Q: What are the two sequences?

A: The target is an anti-sigma factor antagonist from Streptomyces, possibly one domain of it: MVERTVDTAMHTYTVGDQFVLALRGELDLALALTLQPVMGEALPPRPGTVVVNLCQVSFMDCSGLALLCRLRERVNDRGGRLMLLSPRPVVRRLLRLAPLDERFVVIDRLLPARTLN

The starting design is a 94-residue minibinder: MKKKYGVGFGFRELDDGLQIVVQIFRPIEEGSIEVHSYRITDDSVKPKTLTYPKEEVKDFFMSKEEAEKILKKIIKLENLSPEKIEILKKILEE

Modelled complex:
């Protein structure tokens, strides 16, 4: 049951050197509690740029925000940086409530993979 | 009588509008926290209550004082009606 919820709500992939965590559905207290123990374990040891794809997230509350803050701390501790991809307007509303110096970096497209040679 | 220890806010997209969610985190005597979720639309307020161990949720809520500051921001940014403002104030006073 818990494993099925994680598979439904989260998947990962890479684009260039960007490691993407894609979330789906309602990022509420129940989902945040389910994802918290597994989300950090999904990160590579040296993640570089970690992107949380929020384009399929239809609800978020302060529990979801706290989850993202903890992920950012874990990414920063490993020398990476965390960005949010394509939050919907309802998620943007919540993100705007944070103090300016604590706001996340938001992008609307993944950065292109660098061309080698 | 239970005291309120924390508050959370959220936003849900509906087909025809915005739903504001207010969560009241109340400790109870057995080291558990009741989470009272109030879903507020133009038409309704729908409470839902779940119980969690305190240790699981302690990092997911803010103080009443912090919540009141954020509520003032929400009132201004979302241009809430006086009726919704009164509902939110009553929820936070519990």

Q: Where do they meet?

A: The binder's first strand forms backbone hydrogen bonds with the target loop from Ser58 to Cys62. On one side, the binder's third and fourth strands and a loop meet a helical target surface that includes Leu29, Leu33, Ala66 and Arg70. On the other, the binder's first strand and helix reach the target helix bearing Val90, Arg93, Leu94 and Leu97. All structures and binding effects here are computed, not measured.

Q: With the starting design as the baseline, what does Val21→Ile + Glu78→Val do to the binder?

A: Predicted affinity falls steeply, and the model cannot place the binder reliably. In the baseline, Val21, on the second strand, rests on target Phe59, and loop residue Glu78 forms a salt bridge with target Arg93. Valine cannot supply that charge, and isoleucine may crowd Phe59, but the effects cannot be separated.

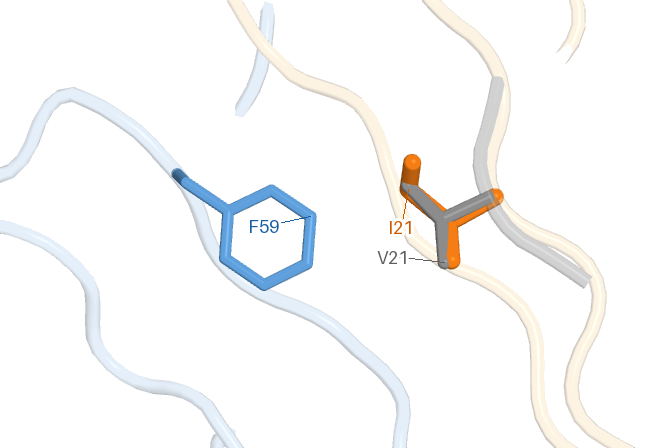
Val21→Ile is shown beside target Phe59, with the old side chain gray, the new one orange and target residues blue. These views use one predicted model apiece and draw its polar contacts as dashes; the text follows the consensus of the predictions, so the two can differ.

Q: What about Gly8→Ala + Val21→Ile + Tyr52→Pro + Ile70→Gly?

A: This design comes out far behind in the prediction, with no dependable pose. The binder's Tyr52 normally covers target Leu29 and Leu33, and its Ile70 meets target Leu97. Proline in a strand and glycine in a helix could weaken the fold as well as strip away that packing.

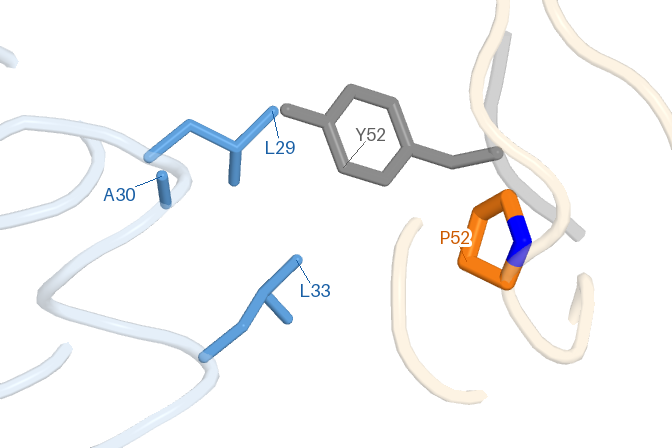
Tyr52→Pro, laid onto the baseline pose, is shown with target Leu29, Ala30 and Leu33.

Q: And Phe9→Met + Arg12→Leu?

A: Predicted affinity drops sharply, and the binder's position becomes uncertain. Both residues lie on the first strand, where Phe9 bonds through its backbone to target Cys62, and Arg12 pairs with target Glu26 while lying against target Phe59. Leucine offers that glutamate no polar partner, which may contribute.

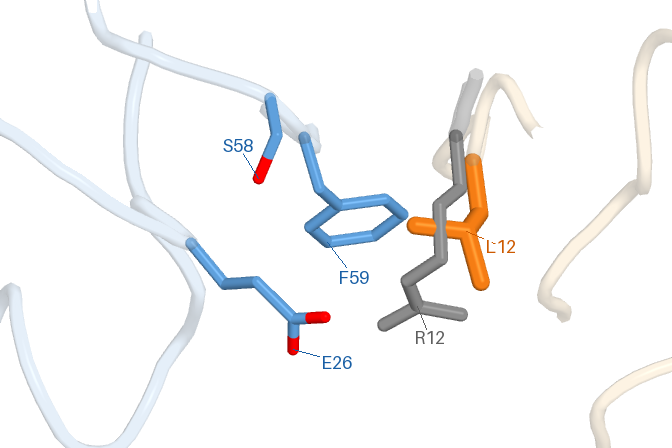
Arg12→Leu is shown near target Glu26, Ser58 and Phe59.

Q: How does Arg12→Val + Phe60→Leu fare?

A: It falls far behind in the prediction, without a trustworthy pose. Valine cannot bridge to target Glu26. Binder Phe60, in a loop, lies against target Leu29, Ser63, Ala66 and Arg70, a broad hollow that leucine probably fills less well.

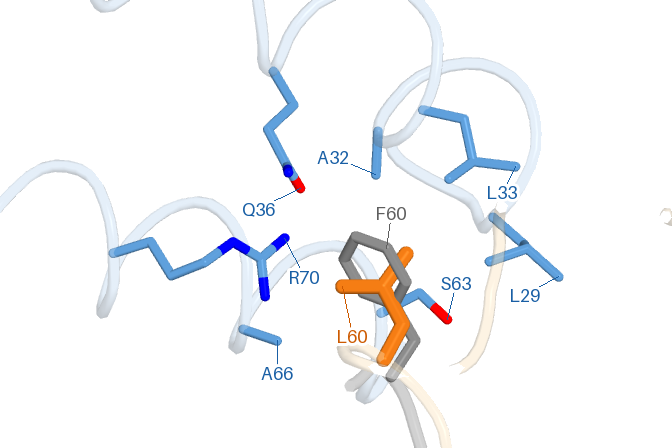
Phe60→Leu is shown among target Leu29, Ser63, Ala66 and Arg70.

Q: What happens with Phe9→Leu + Arg12→Met?

A: Predicted affinity falls. Leu9 keeps the backbone bond to target Cys62, and Met12 lies against target Ser58 and Phe59, leaving binder Arg39 to take over the salt bridge with target Glu26. Binder Phe11 and Leu18 both lose hold of target Arg93, and Phe11 also leaves target Val90, which may account for the decline.

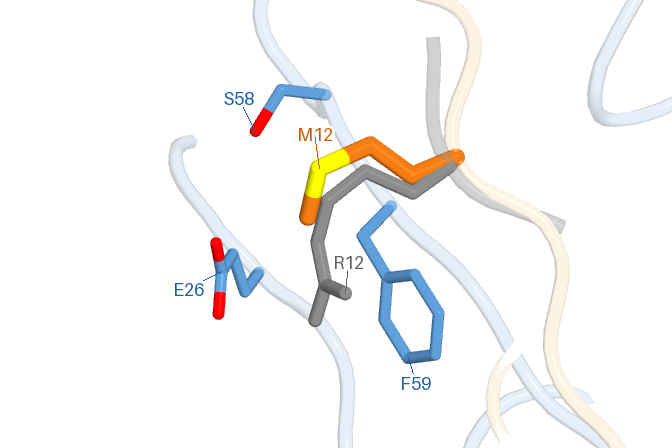
Arg12→Met is shown with target Glu26, Ser58 and Phe59.

Q: And Phe11→Leu + Leu18→Lys?

A: The design comes out behind in the prediction, and its placement is unclear. In the baseline, Phe11 spreads over target Val90, Arg93, Leu94 and Leu97, while second-strand Leu18 touches Arg93. A lysine there could be repelled by the arginine, though the change at 11 may matter too.

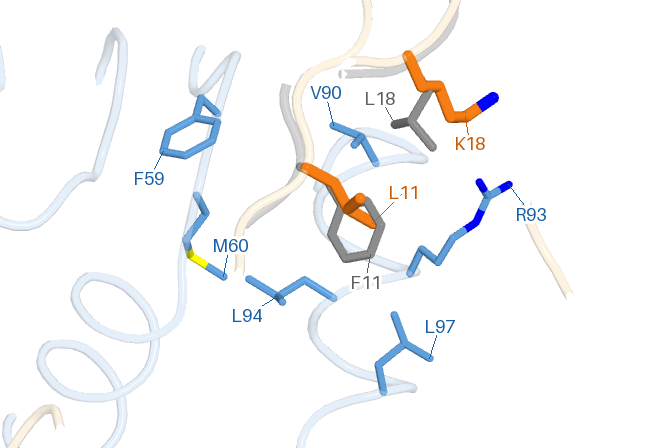
Phe11→Leu and Leu18→Lys are shown near target Val90, Arg93, Leu94 and Leu97.

Q: What about Phe9→Asn + Phe11→Val + Glu13→Pro + Phe25→Leu?

A: There is a large fall in predicted affinity, and no convincing pose emerges. Binder positions 9, 11 and 13 normally bond to the backbone of target Cys62, Met60 and Ser58, respectively. Proline lacks an amide hydrogen and distorts strands, so it plausibly disrupts this pairing.

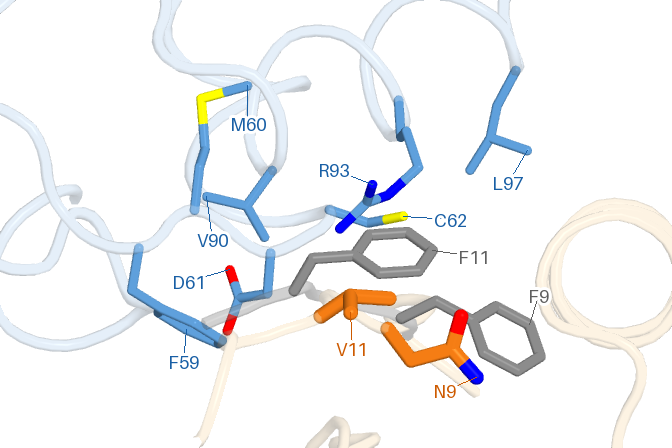
Phe11→Val and Phe9→Asn are shown with target Met60, Cys62, Val90 and Arg93.

Q: How does Gly8→Ser + Phe9→Ile + Phe11→Met + Asp59→Asn do?

A: It comes out far ahead in the prediction and becomes the baseline. Where Gly8 only grazed target Cys62, Ser8 hydrogen-bonds to the backbone of target Cys62 and Ser63. Ile9 keeps its backbone bond. Met11 packs against target Arg93 and Leu94, although its backbone bond to target Met60 is lost. Asn59 gives up the salt bridge with target Arg70, and binder Gln23 lets go of target Asp61.

Meanwhile, binder Phe60 gains contact with target Ala32 and a backbone hydrogen bond to target Ser63. The added bonding around Ser63 may seat the binder better, but no single substitution can take the credit.

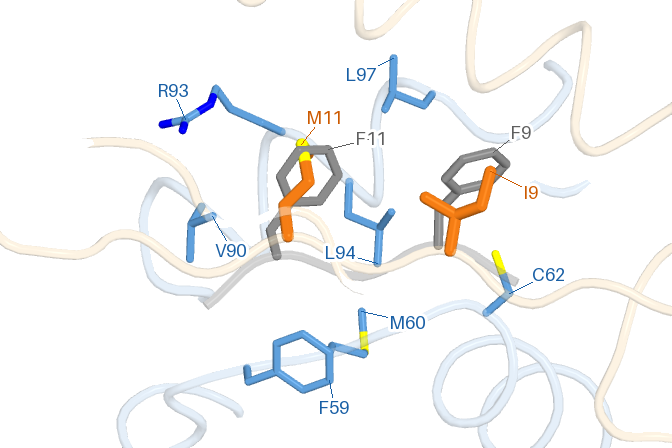
Phe11→Met and Phe9→Ile are shown with target Met60, Cys62, Arg93 and Leu94.

Q: From that baseline, what does Phe25→Met + Arg39→Gly + Phe60→Val + Glu78→Arg do?

A: Predicted affinity falls a long way. Binder Phe60 had been touching target Leu29, Ala32, Leu33, Gln36, Ser63, Ala66 and Leu67, whereas valine reaches only Leu29 and Ser63. Met25 loses target Leu29, and Arg78 cannot pair with target Arg93. Arg39 had no lasting contact to lose. The underfilled hollow and reversed charge are both likely costs.

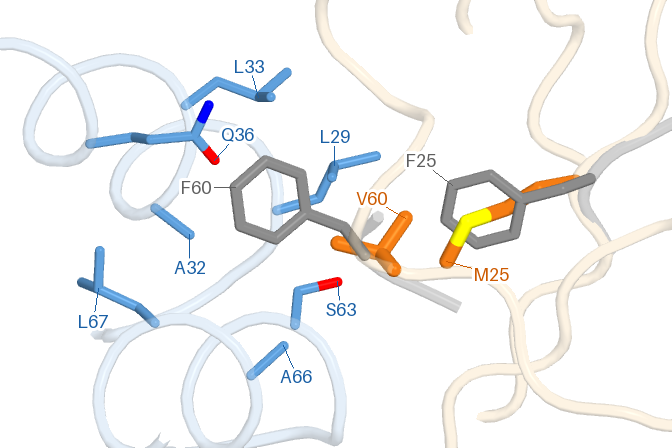
Phe60→Val and Phe25→Met are shown near target Leu29, Leu33, Ser63 and Leu67.

Q: And Phe60→Tyr + Ile74→Trp?

A: This one comes out behind in the prediction. Tyr60 keeps most of the phenylalanine's contacts, trading target Gln36 for target Arg70, and Trp74, on the helix, touches target Leu97 as isoleucine did. The contacts do not explain the loss.

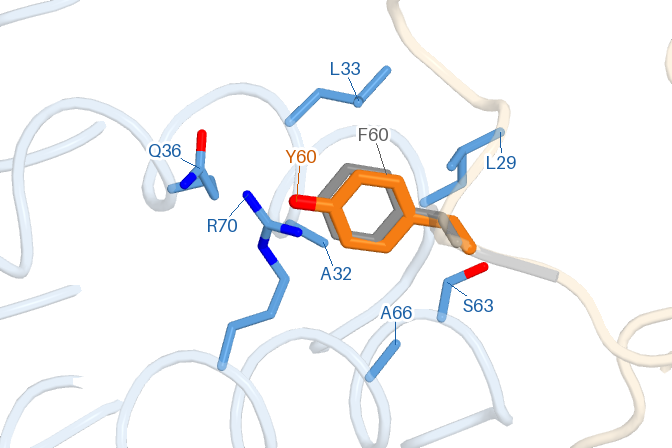
Phe60→Tyr is shown among target Leu29, Gln36, Ser63 and Arg70.

Q: What about Ser8→Ile + Met11→Phe + Val21→Ile + Phe60→Met?

A: Predicted affinity plunges, and the model settles on no clear arrangement. Isoleucine lacks the hydroxyl with which Ser8 bonds to target Cys62 and Ser63, and methionine removes the ring from the hollow beside target Leu29. Val21→Ile again appears in a design that trails badly, though never on its own.

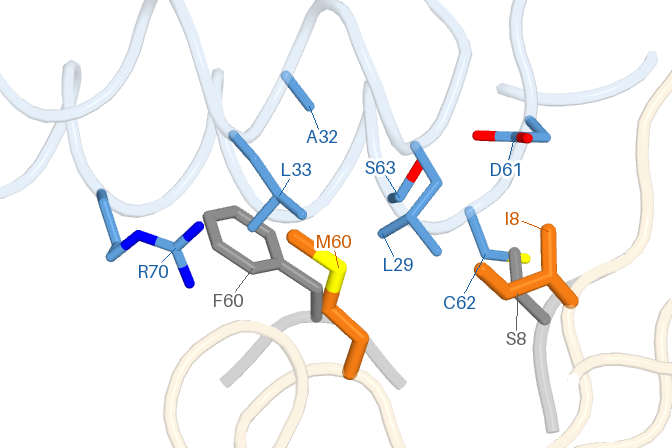
Phe60→Met and Ser8→Ile are shown with target Leu29, Leu33, Cys62 and Ser63.

Q: How does Met11→Val + Arg12→Met + Glu56→Trp + Asn59→Gln fare?

A: It ends up far behind in the prediction. The binder shifts, and Val11 gains target Val90 and a backbone bond to target Met60, but Met12 loses the bridge to target Glu26. Trp56 touches target Leu33 as glutamate did, and Gln59 only brushes target Arg70. Binder Ser8 loses target Ser63, Phe25 loses target Leu29 and Phe60 loses target Leu33, so gains along the strand seem to come at the expense of the neighboring patch.

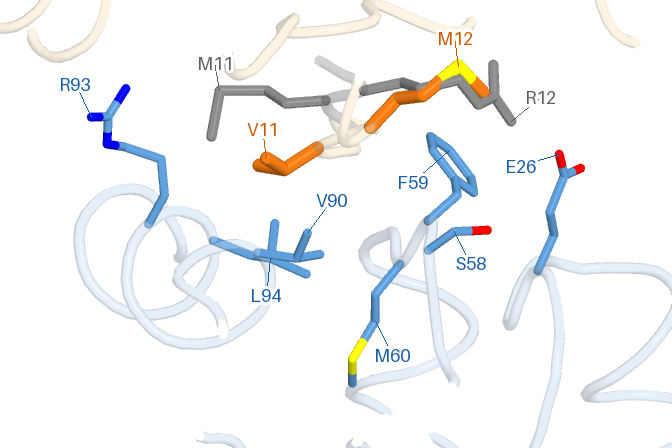
Met11→Val and Arg12→Met are shown with target Glu26, Phe59, Met60 and Arg93.

Q: And Glu13→Phe + Leu18→Phe + Val57→Ala + Glu78→Gln?

A: Predicted affinity is much lower, with the pose left in doubt. In this baseline, binder Glu13 and Glu78 both form salt bridges with target Arg93, and neither replacement is charged. Alanine also shortens the loop side chain covering target Leu29 and Leu33. Either loss could contribute.

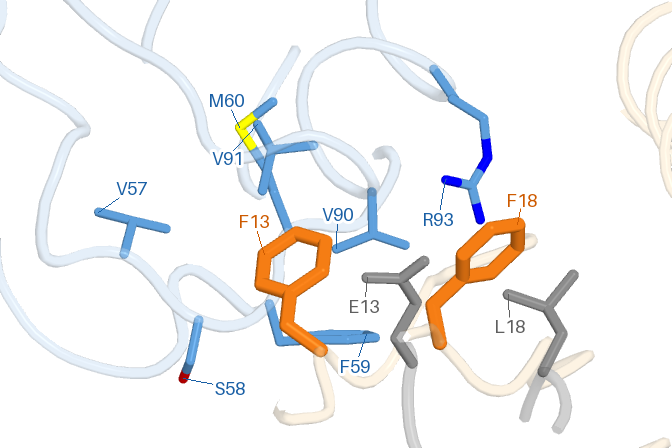
Glu13→Phe and Leu18→Phe, laid onto the baseline pose, are shown near target Ser58, Val90 and Arg93.

Q: What happens with Met62→Ile + Leu77→Glu?

A: Predicted affinity rises, and this design becomes the baseline. Ile62, in a loop, rests on target Cys62 as methionine did. On the helix, Leu77 scarcely reached target Leu97, whereas Glu77 forms a salt bridge with target Arg96. That new charge pair is the likelier explanation, although the substitutions are not separated.

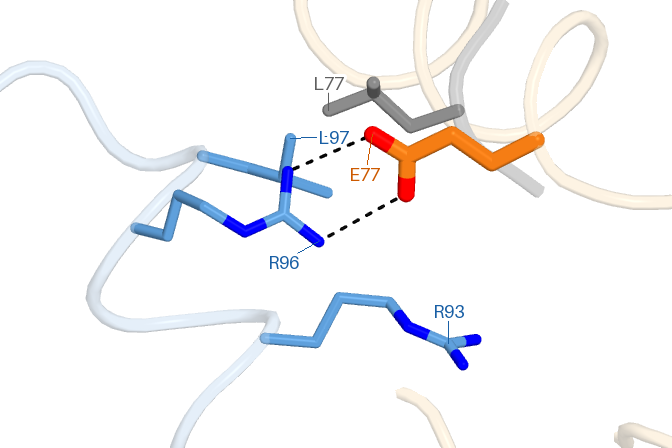
Leu77→Glu is shown near target Arg93, Arg96 and Leu97.

Q: Building on that, what about Leu18→Ile + Glu56→Phe + Ile62→Phe + Glu77→Ser?

A: The design drops far behind in the prediction. Ser77 loses the bridge to target Arg96. Phe62 reaches target Leu65 as well as Cys62, Phe56 stays on target Leu33, and Ile18 remains at the fringe. The lost bridge probably contributes, but the contacts do not fully explain so large a fall.

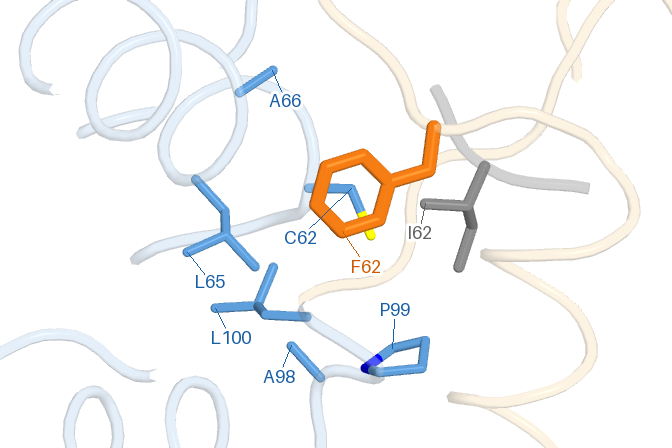
Ile62→Phe is shown with target Cys62, Leu65, Ala66 and Pro99.

Q: And Ser8→Thr + Phe25→Leu + Arg39→Pro + Glu66→Leu?

A: Predicted affinity falls heavily. Despite its hydroxyl, Thr8 loses the bonds to target Cys62 and Ser63, perhaps because its extra methyl fits poorly. Leu25 no longer reaches target Leu29, and Pro39 may strain the third strand. Leu66 keeps the contact with target Pro99, and binder Met11 gains target Leu97 and a backbone bond to target Met60, but these do not compensate.

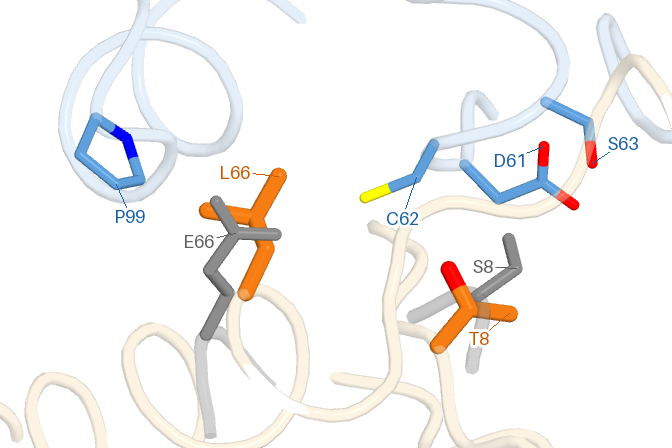
Ser8→Thr and Glu66→Leu are shown with target Asp61, Cys62, Ser63 and Pro99.

Q: How does Leu18→Lys + Lys73→Tyr do?

A: It comes out behind in the prediction. Lys18 loses leucine's faint contact with target Val90 and Arg93, and Tyr73 lies on target Leu97 as lysine did. Along the binder helix, Glu66 leaves target Pro99, Ile74 leaves target Leu97 and Glu77 loses its bridge to target Arg96, suggesting that the helix sits less snugly.

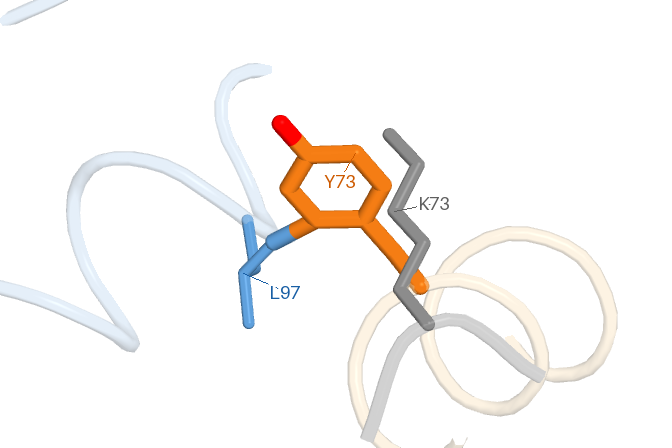
Lys73→Tyr is shown beside target Leu97.

Q: What about Ser8→Ile + Ile9→Phe + Met11→Asp + Tyr52→Leu?

A: Predicted affinity sinks far below the baseline, and no reliable pose remains. Aspartate puts a charge where Met11 packs against target Leu94 and Arg93, probably a poor fit for that largely nonpolar patch. The design also removes the Ser8 hydroxyl and the Tyr52 ring over target Leu29 and Leu33.

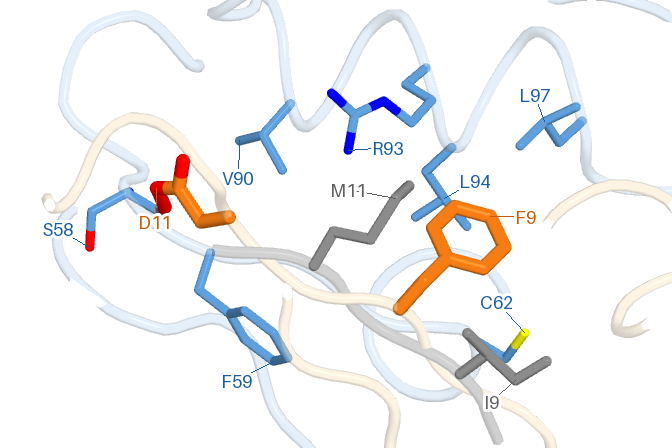
Met11→Asp and Ile9→Phe are shown near target Cys62, Val90, Arg93 and Leu94.

Q: And Arg12→Gln + Lys73→Glu?

A: The prediction is about level, so the baseline stays. Gln12 replaces the salt bridge to target Glu26 with a hydrogen bond and still lies on target Phe59. Glu73 keeps contact with target Leu97, though binder Ile74 loses it. This suggests that a neutral polar side chain can serve at position 12.

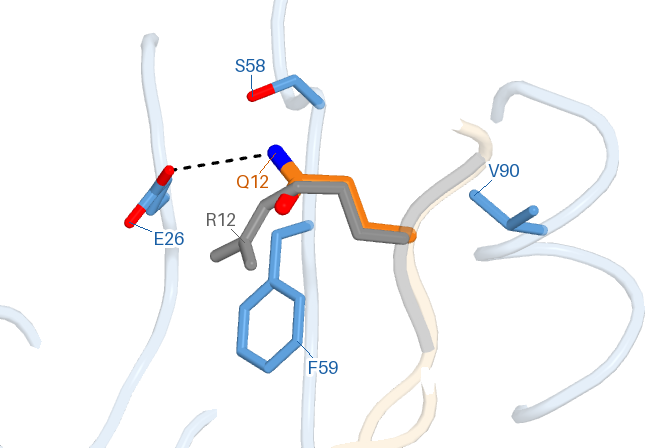
Arg12→Gln is shown with target Glu26, Ser58 and Phe59.

Q: Which design is best overall?

A: It carries Gly8→Ser + Phe9→Ile + Phe11→Met + Asp59→Asn + Met62→Ile + Leu77→Glu. It comes out far ahead of the start in the prediction, and its interface is modelled with confidence.

Its sequence is: MKKKYGVSIGMRELDDGLQIVVQIFRPIEEGSIEVHSYRITDDSVKPKTLTYPKEEVKNFFISKEEAEKILKKIIKEENLSPEKIEILKKILEE

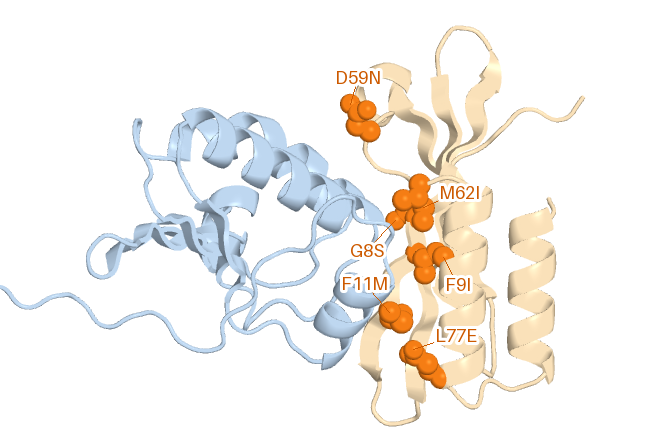
The final complex is shown with the target pale blue, the binder pale orange and the side chains that differ from the start as orange spheres.

Q: What does this target want from a binder?

A: Every design changes several residues, so the preferences are inferred. On the first strand, the predictions favor serine at 8 to bond with the backbone of target Cys62 and Ser63, isoleucine at 9 with its backbone paired to Cys62, methionine at 11 against target Arg93 and Leu94, and a long polar side chain at 12 spanning target Phe59 and Glu26.

They favor phenylalanine at 60 in the hollow between target Leu29 and Leu67, supported by Phe25, Tyr52 and Val57 over Leu29. On the other flank, they favor Ile70 and Ile74 against target Leu97, and glutamates at 77 and 78 facing target Arg96 and Arg93.

The predictions disfavor designs with proline in the strands, branched residues at 8, nonpolar residues at 12, smaller side chains at 60, isoleucine at 21, or positive charge at 18 or 78 near target Arg93.